# Fitting a minibinder to a RelE-like toxin

The surface covered in this study lay on a putative RelE-like toxin protein from Escherichia coli, where a β-strand near the N-terminus ran beside a helical region. It offered backbone hydrogen-bonding groups, hydrophobic side chains and several lysines.

Target sequence: MRYQVKFREDALKEWQKLDKAIQQQFAKKLKKCCDNPHIPSAKLRGIKDCYKIKLRASGFRLVYQVIDEQLIIAVVAVGKRERSDVYNLASERMR

Starting minibinder, 63 residues: RPAAVAVQFKPRSDASIREVFVLLEPDGRAEFFAFFYDGTAREVELDPDDRREAIRLARRALQ

Predicted complex (target, then binder):
Amino acid sequence: MRYQVKFREDALKEWQKLDKAIQQQFAKKLKKCCDNPHIPSAKLRGIKDCYKIKLRASGFRLVYQVIDEQLIIAVVAVGKRERSDVYNLASERMR
Amino acid sequence: RPAAVAVQFKPRSDASIREVFVLLEPDGRAEFFAFFYDGTAREVELDPDDRREAIRLARRALQ
């Protein structure tokens, strides 16, 4: 089964501010997640059904939620570690 | 509520492209991230017929 990616409005605004190189790196990882989004080592504690993608060289992070019933990966937040607390943003957006 | 969608699309006009990740924004803008069989990936512009079909598929996914 193959998941589709959808963006929350606030996450889309963050995505649009990323350099193209960063967008391409995330797109590659998101495409791979569409085949199997349940990656245990990436699962976040404290935010239900959410996972992280890290770009280690650049310090960017992305949080997505898996919605199995609809086969959707919902991008919840994206940003650079030092400029925003992406995990806190994701937690607030998921309440 | 989702504001944009990304779907996977196989273009007809370029056999070197394995697949395109199509991002459709709420204002109708579309971005196309191509993944090539040689392992490279980059943003591309699609042939008009492929672009139209990719956007049609992405809009259907929003429903």

Nothing was measured at the bench: all structures and effects on binding were computed. Each mutant was built from, and compared with, the best design so far, called the incumbent. Mutations were always in the binder.

## The binder's sheet

The first mutant carried F21W, in the second strand. The starting design had no reliable placement on the target, so the contacts of binder F21 were unknown. Against the incumbent, F21W was predicted to give a poorer binder. The mutant could not be placed reliably either, leaving the loss unexplained, and it was dropped.

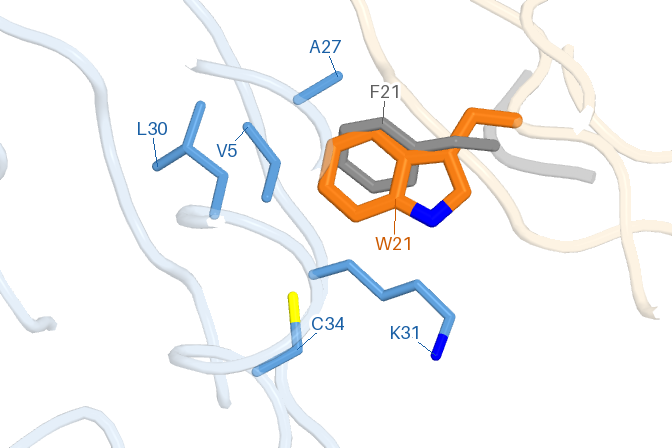
F21W, with the old side chain in gray, the new one in orange and target V5, A27, L30, K31 and C34 in blue. Each close-up shows one of several predicted models, with close polar atoms joined by dashes; the description keeps to bonds found in a majority of the models.

A41Y enlarged a fourth-strand alanine whose partners were also unknown. With this mutation, the modelled association seemed to hold about level. The binder's position remained uncertain, and the alanine stayed.

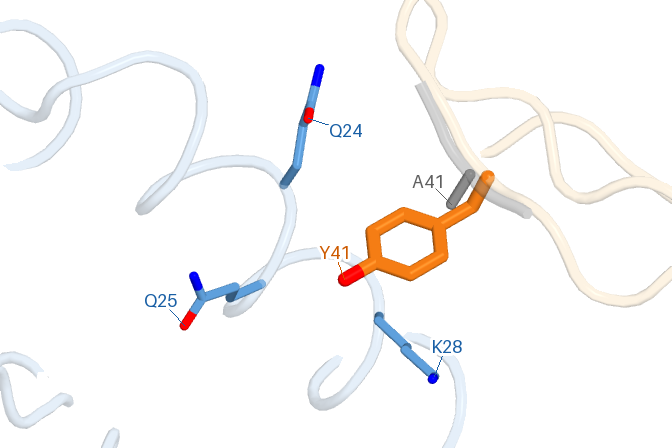
A41Y with target Q24, Q25 and K28.

The next mutant combined E19D in the second strand, R42V in the fourth and A61Y in the helix, all at sites without established contacts. In predicted binding, the advantage went to the incumbent. No trustworthy complex emerged to suggest which mutation was responsible, and none was kept.

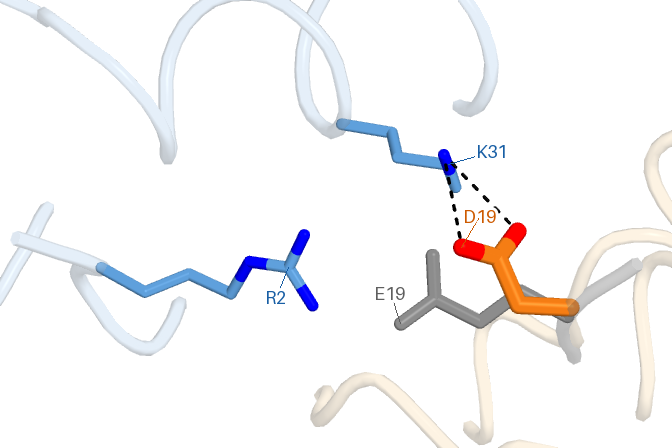
E19D with target R2 and K31.

V5L, A6R and Q8P together altered the first strand, whose contacts were still undefined. They made computed binding weaker and were discarded. The mutant's placement was doubtful too. Proline often disrupts strands, but its effect could not be separated from the others.

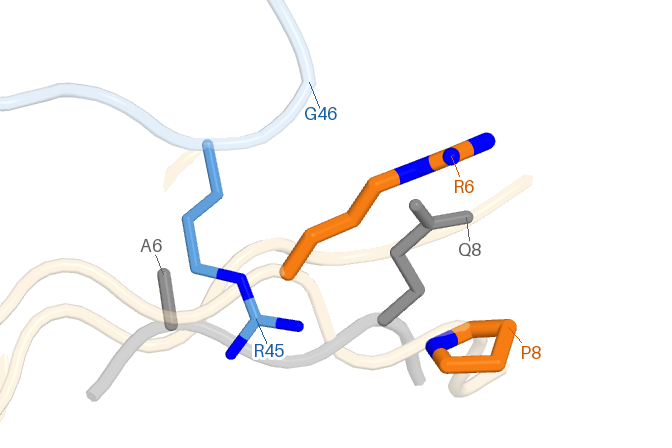
A6R and Q8P with target R45 and G46, the old binder superimposed on the new pose.

A41V put a small branched side chain in place of the fourth-strand alanine, which still had no known partner. This mutant was predicted to be a stronger binder than the incumbent, and replaced it. The complex could now be modelled with confidence, with binder V41 resting against target K28. Valine favors strands and may have fitted the lysine's hydrocarbon stem better than either tiny alanine or bulky tyrosine.

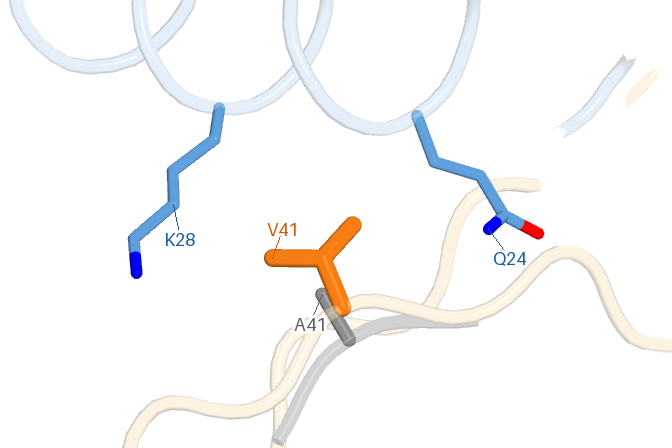
A41V with target Q24 and K28.

## The paired strands and their neighbors

A4G removed a methyl group from the first strand, where binder A4 shared a backbone hydrogen bond with target F7 and touched target F7 and L12. In the model, the mutant seemed to bind less strongly than the incumbent, and it was set aside. Its placement became uncertain. Glycine probably gave up some packing and loosened a strand that had to line up with the target's.

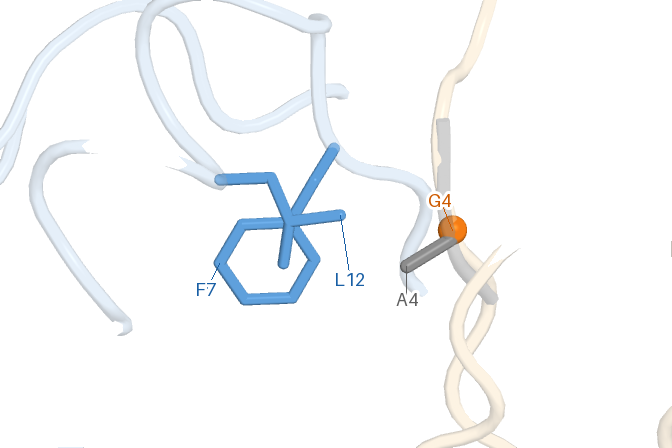
A4G with target F7 and L12.

Q8P, this time alone, replaced a first-strand glutamine that hydrogen-bonded to target R2 and lay against target R2 and K31. It was predicted to leave a poorer binder than the incumbent, so the glutamine stayed. The proline touched only target M1. Binder E19 also lost its salt bridge to target R2, and binder F21 lost contact with target A27 and L30. Proline has a constrained backbone and no amide hydrogen, so it may have distorted the sheet beyond its own site.

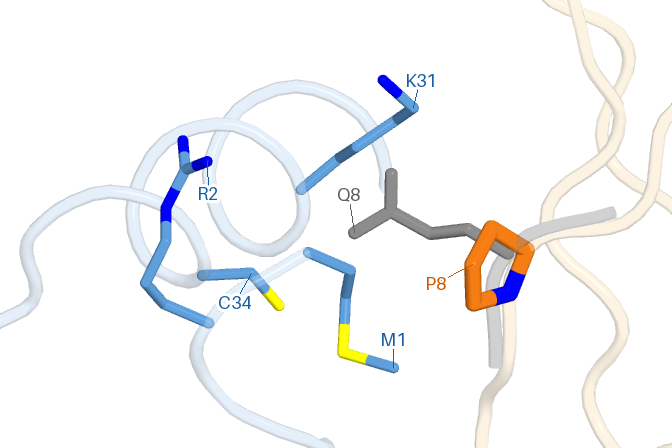
Q8P with target M1, R2, K31 and C34.

A6R, F21W and R42V came together. Binder A6 touched target V5 and paired with its backbone, binder F21 met target V5, A27 and L30, and binder R42 only grazed target Q24. With these mutations, the modelled association seemed to deteriorate sharply, and all were dropped. No dependable pose remained. Arginine's charge may have suited the nonpolar surroundings of binder position 6 poorly, though that mutation was not isolated.

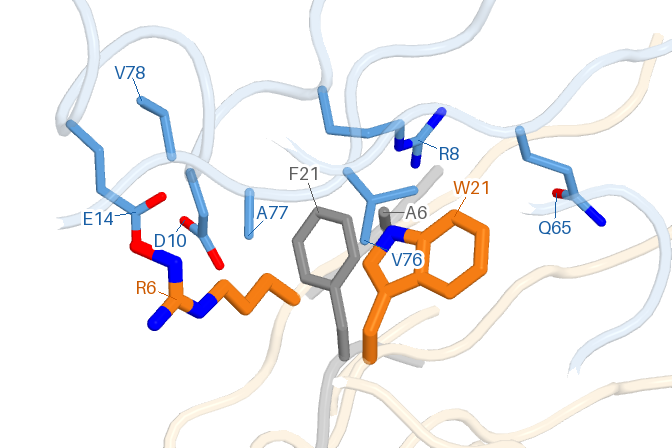
A6R and F21W with target R8, D10, E14, Q65 and V76 to V78, the old binder superimposed on the new pose.

A6M lengthened the same alanine, whose only partner was target V5. It made predicted binding far stronger, and the mutant became the incumbent. Binder M6 preserved the backbone hydrogen bond and reached target F7 and W15 as well as V5, while binder F21 gained target K31 and C34. The flexible, nonpolar methionine probably filled space that alanine had left empty.

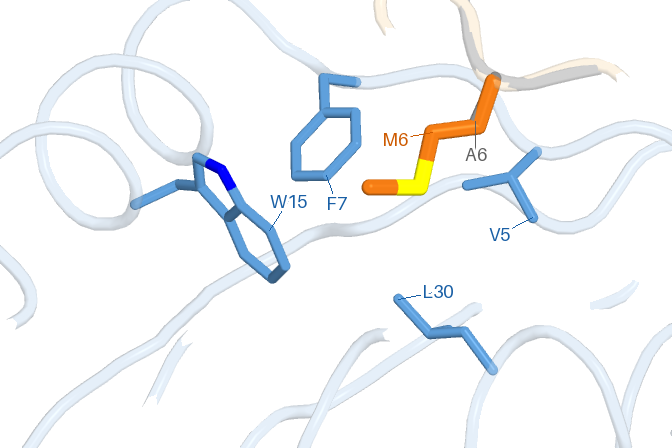
A6M with target V5, F7, W15 and L30.

F35I removed a third-strand ring that lay against target K28 and K31. The mutant was computed to be a much weaker binder than the incumbent and was rejected. Binder I35 retained only target K31, and binder R18 now sat near that lysine, bringing positive charges together. A broad ring apparently covered the two lysine stems better than isoleucine could.

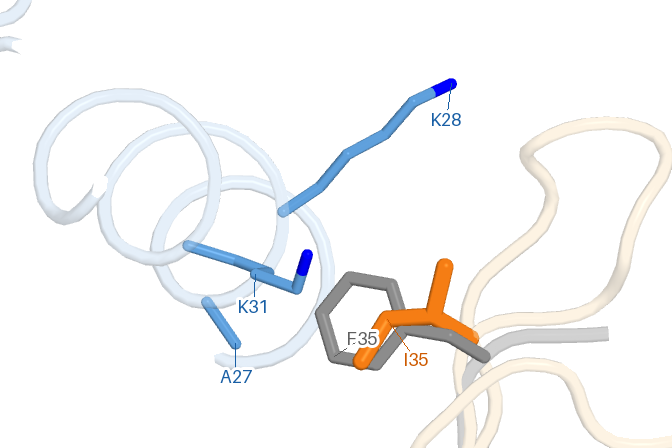
F35I with target A27, K28 and K31.

A4L enlarged the binder alanine that paired with the backbone of target F7 and nestled against target F7 and L12. This mutant seemed, by prediction, to bind far less strongly than the incumbent, and was not kept. It could no longer be placed reliably. Together with the glycine result, this suggested a snug site where a methyl group helped but leucine crowded the strand pairing.

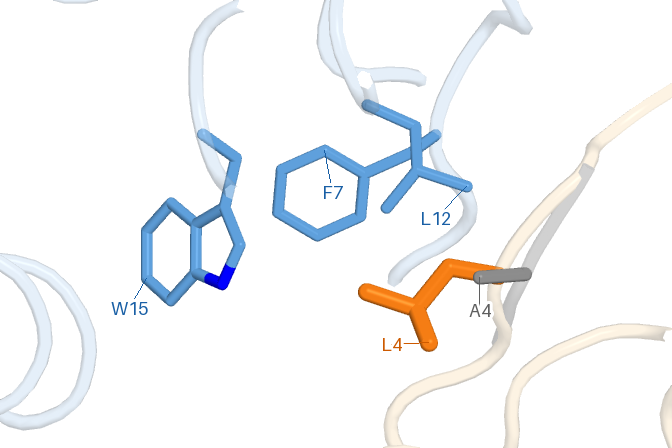
A4L with target F7, L12 and W15.

## The N-terminal loop and the face against the target's helices

P2F changed a proline in the binder's N-terminal loop that touched only target K6. Against the incumbent, it was predicted to give a better binder, and it was carried forward. Binder F2 contacted target K6, F7, R8, I72 and A74. Target L12 exchanged binder A3 and E25 for binder P26, and binder Q8 lost target K31. The gain probably came from the ring covering more of the target's sheet, including a hydrophobic patch.

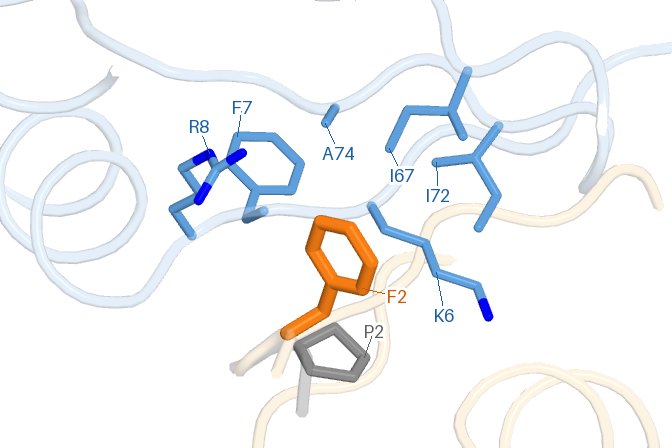
P2F with target K6, F7, R8, I67, I72 and A74.

F2Y, F21W and F33W then altered three aromatic residues at once. Binder F2 held the patch just described, binder F21 touched target A27, L30, K31 and C34, and binder F33, in the third strand, met target W15, Q23, Q24 and A27. The combination was predicted to yield a slightly better binder and became the incumbent. Binder Y2 kept the same partners, binder W21 traded target A27 for target V5, and binder W33 lost target Q24. These shifts did not clearly explain the gain, and no single mutation could be credited, particularly as F21W alone had set back the starting design.

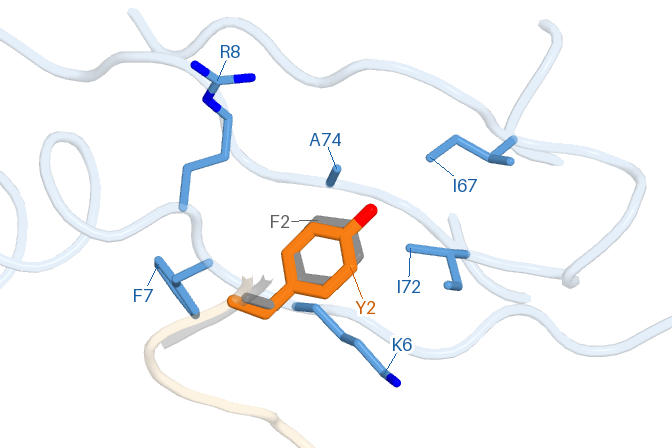
F2Y with target K6, F7, R8, I67, I72 and A74.

W21H put a smaller, more polar ring where binder W21 lay against target V5, L30, K31 and C34. With it, the computed association seemed to deteriorate greatly, so tryptophan stayed. Binder H21 reached only target K31. Among other shifts, binder F35 lost target A27, and binder R29 approached the similarly charged target K20. Histidine was probably too small and polar for this largely hydrophobic site.

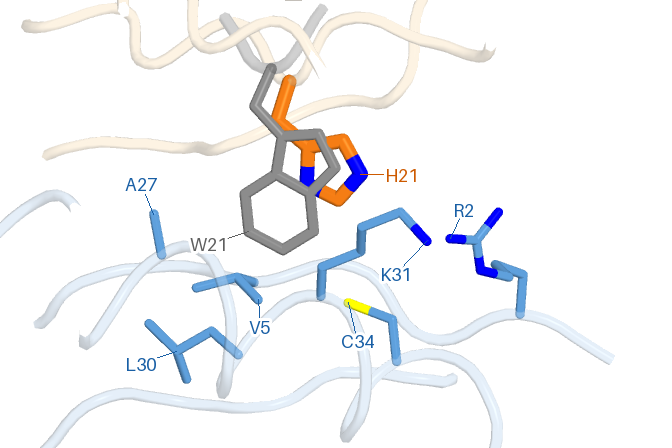
W21H with target R2, V5, A27, L30, K31 and C34.

Y2A removed the loop ring that spanned target K6, F7, R8, I72 and A74. In predicted binding, the advantage went to the incumbent by a wide margin, and tyrosine was retained. Binder A2 touched only target K6, as the original proline had. A new salt bridge between binder R1 and target E9 evidently did not compensate, supporting the idea that this position needed a ring's broad surface.

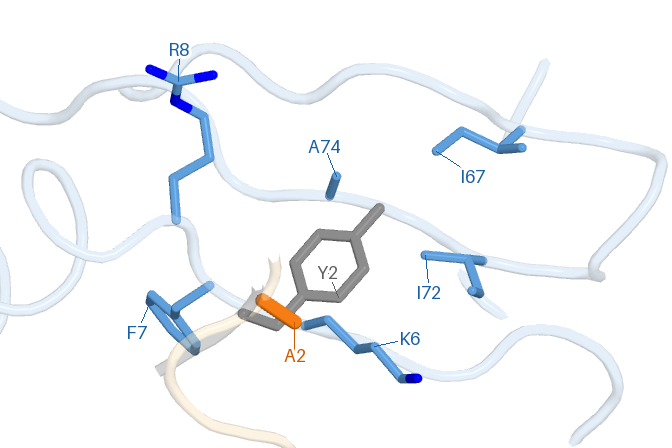
Y2A with target K6, F7, R8, I67, I72 and A74.

## The whole interface

The best design overall carried P2Y, A6M, F21W, F33W and A41V. It was predicted to bind far better than the start, through a confidently modelled interface.

Final sequence: RYAAVMVQFKPRSDASIREVWVLLEPDGRAEFWAFFYDGTVREVELDPDDRREAIRLARRALQ

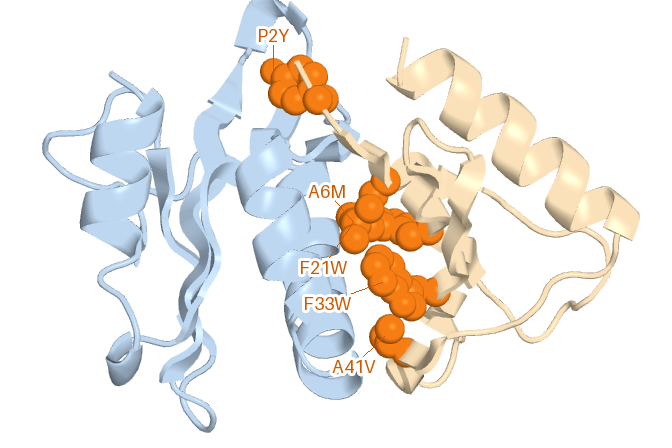
The final complex, with the target in pale blue, the binder in pale orange and side chains that differ from the start as orange spheres.

The predictions favored a binder whose first strand paired with the backbone of target V5 and F7. Along that strand, they preferred alanine at position 4, a long nonpolar methionine at 6 and a hydrogen-bonding glutamine at 8. They also favored an aromatic ring at binder position 2 to reach target I72 and A74, a large hydrophobic ring at binder position 21, phenylalanine at 35 across target K28 and K31, and valine at binder position 41. Salt bridges joined binder E19 to target K31 and binder E31 and E43 to target K20, although their contributions were never isolated.

The predictions argued against glycine or leucine at binder position 4, proline at 8, and smaller side chains in place of the rings at 2, 21 and 35. They also cast doubt on arginine at binder position 6, though it appeared only alongside other mutations.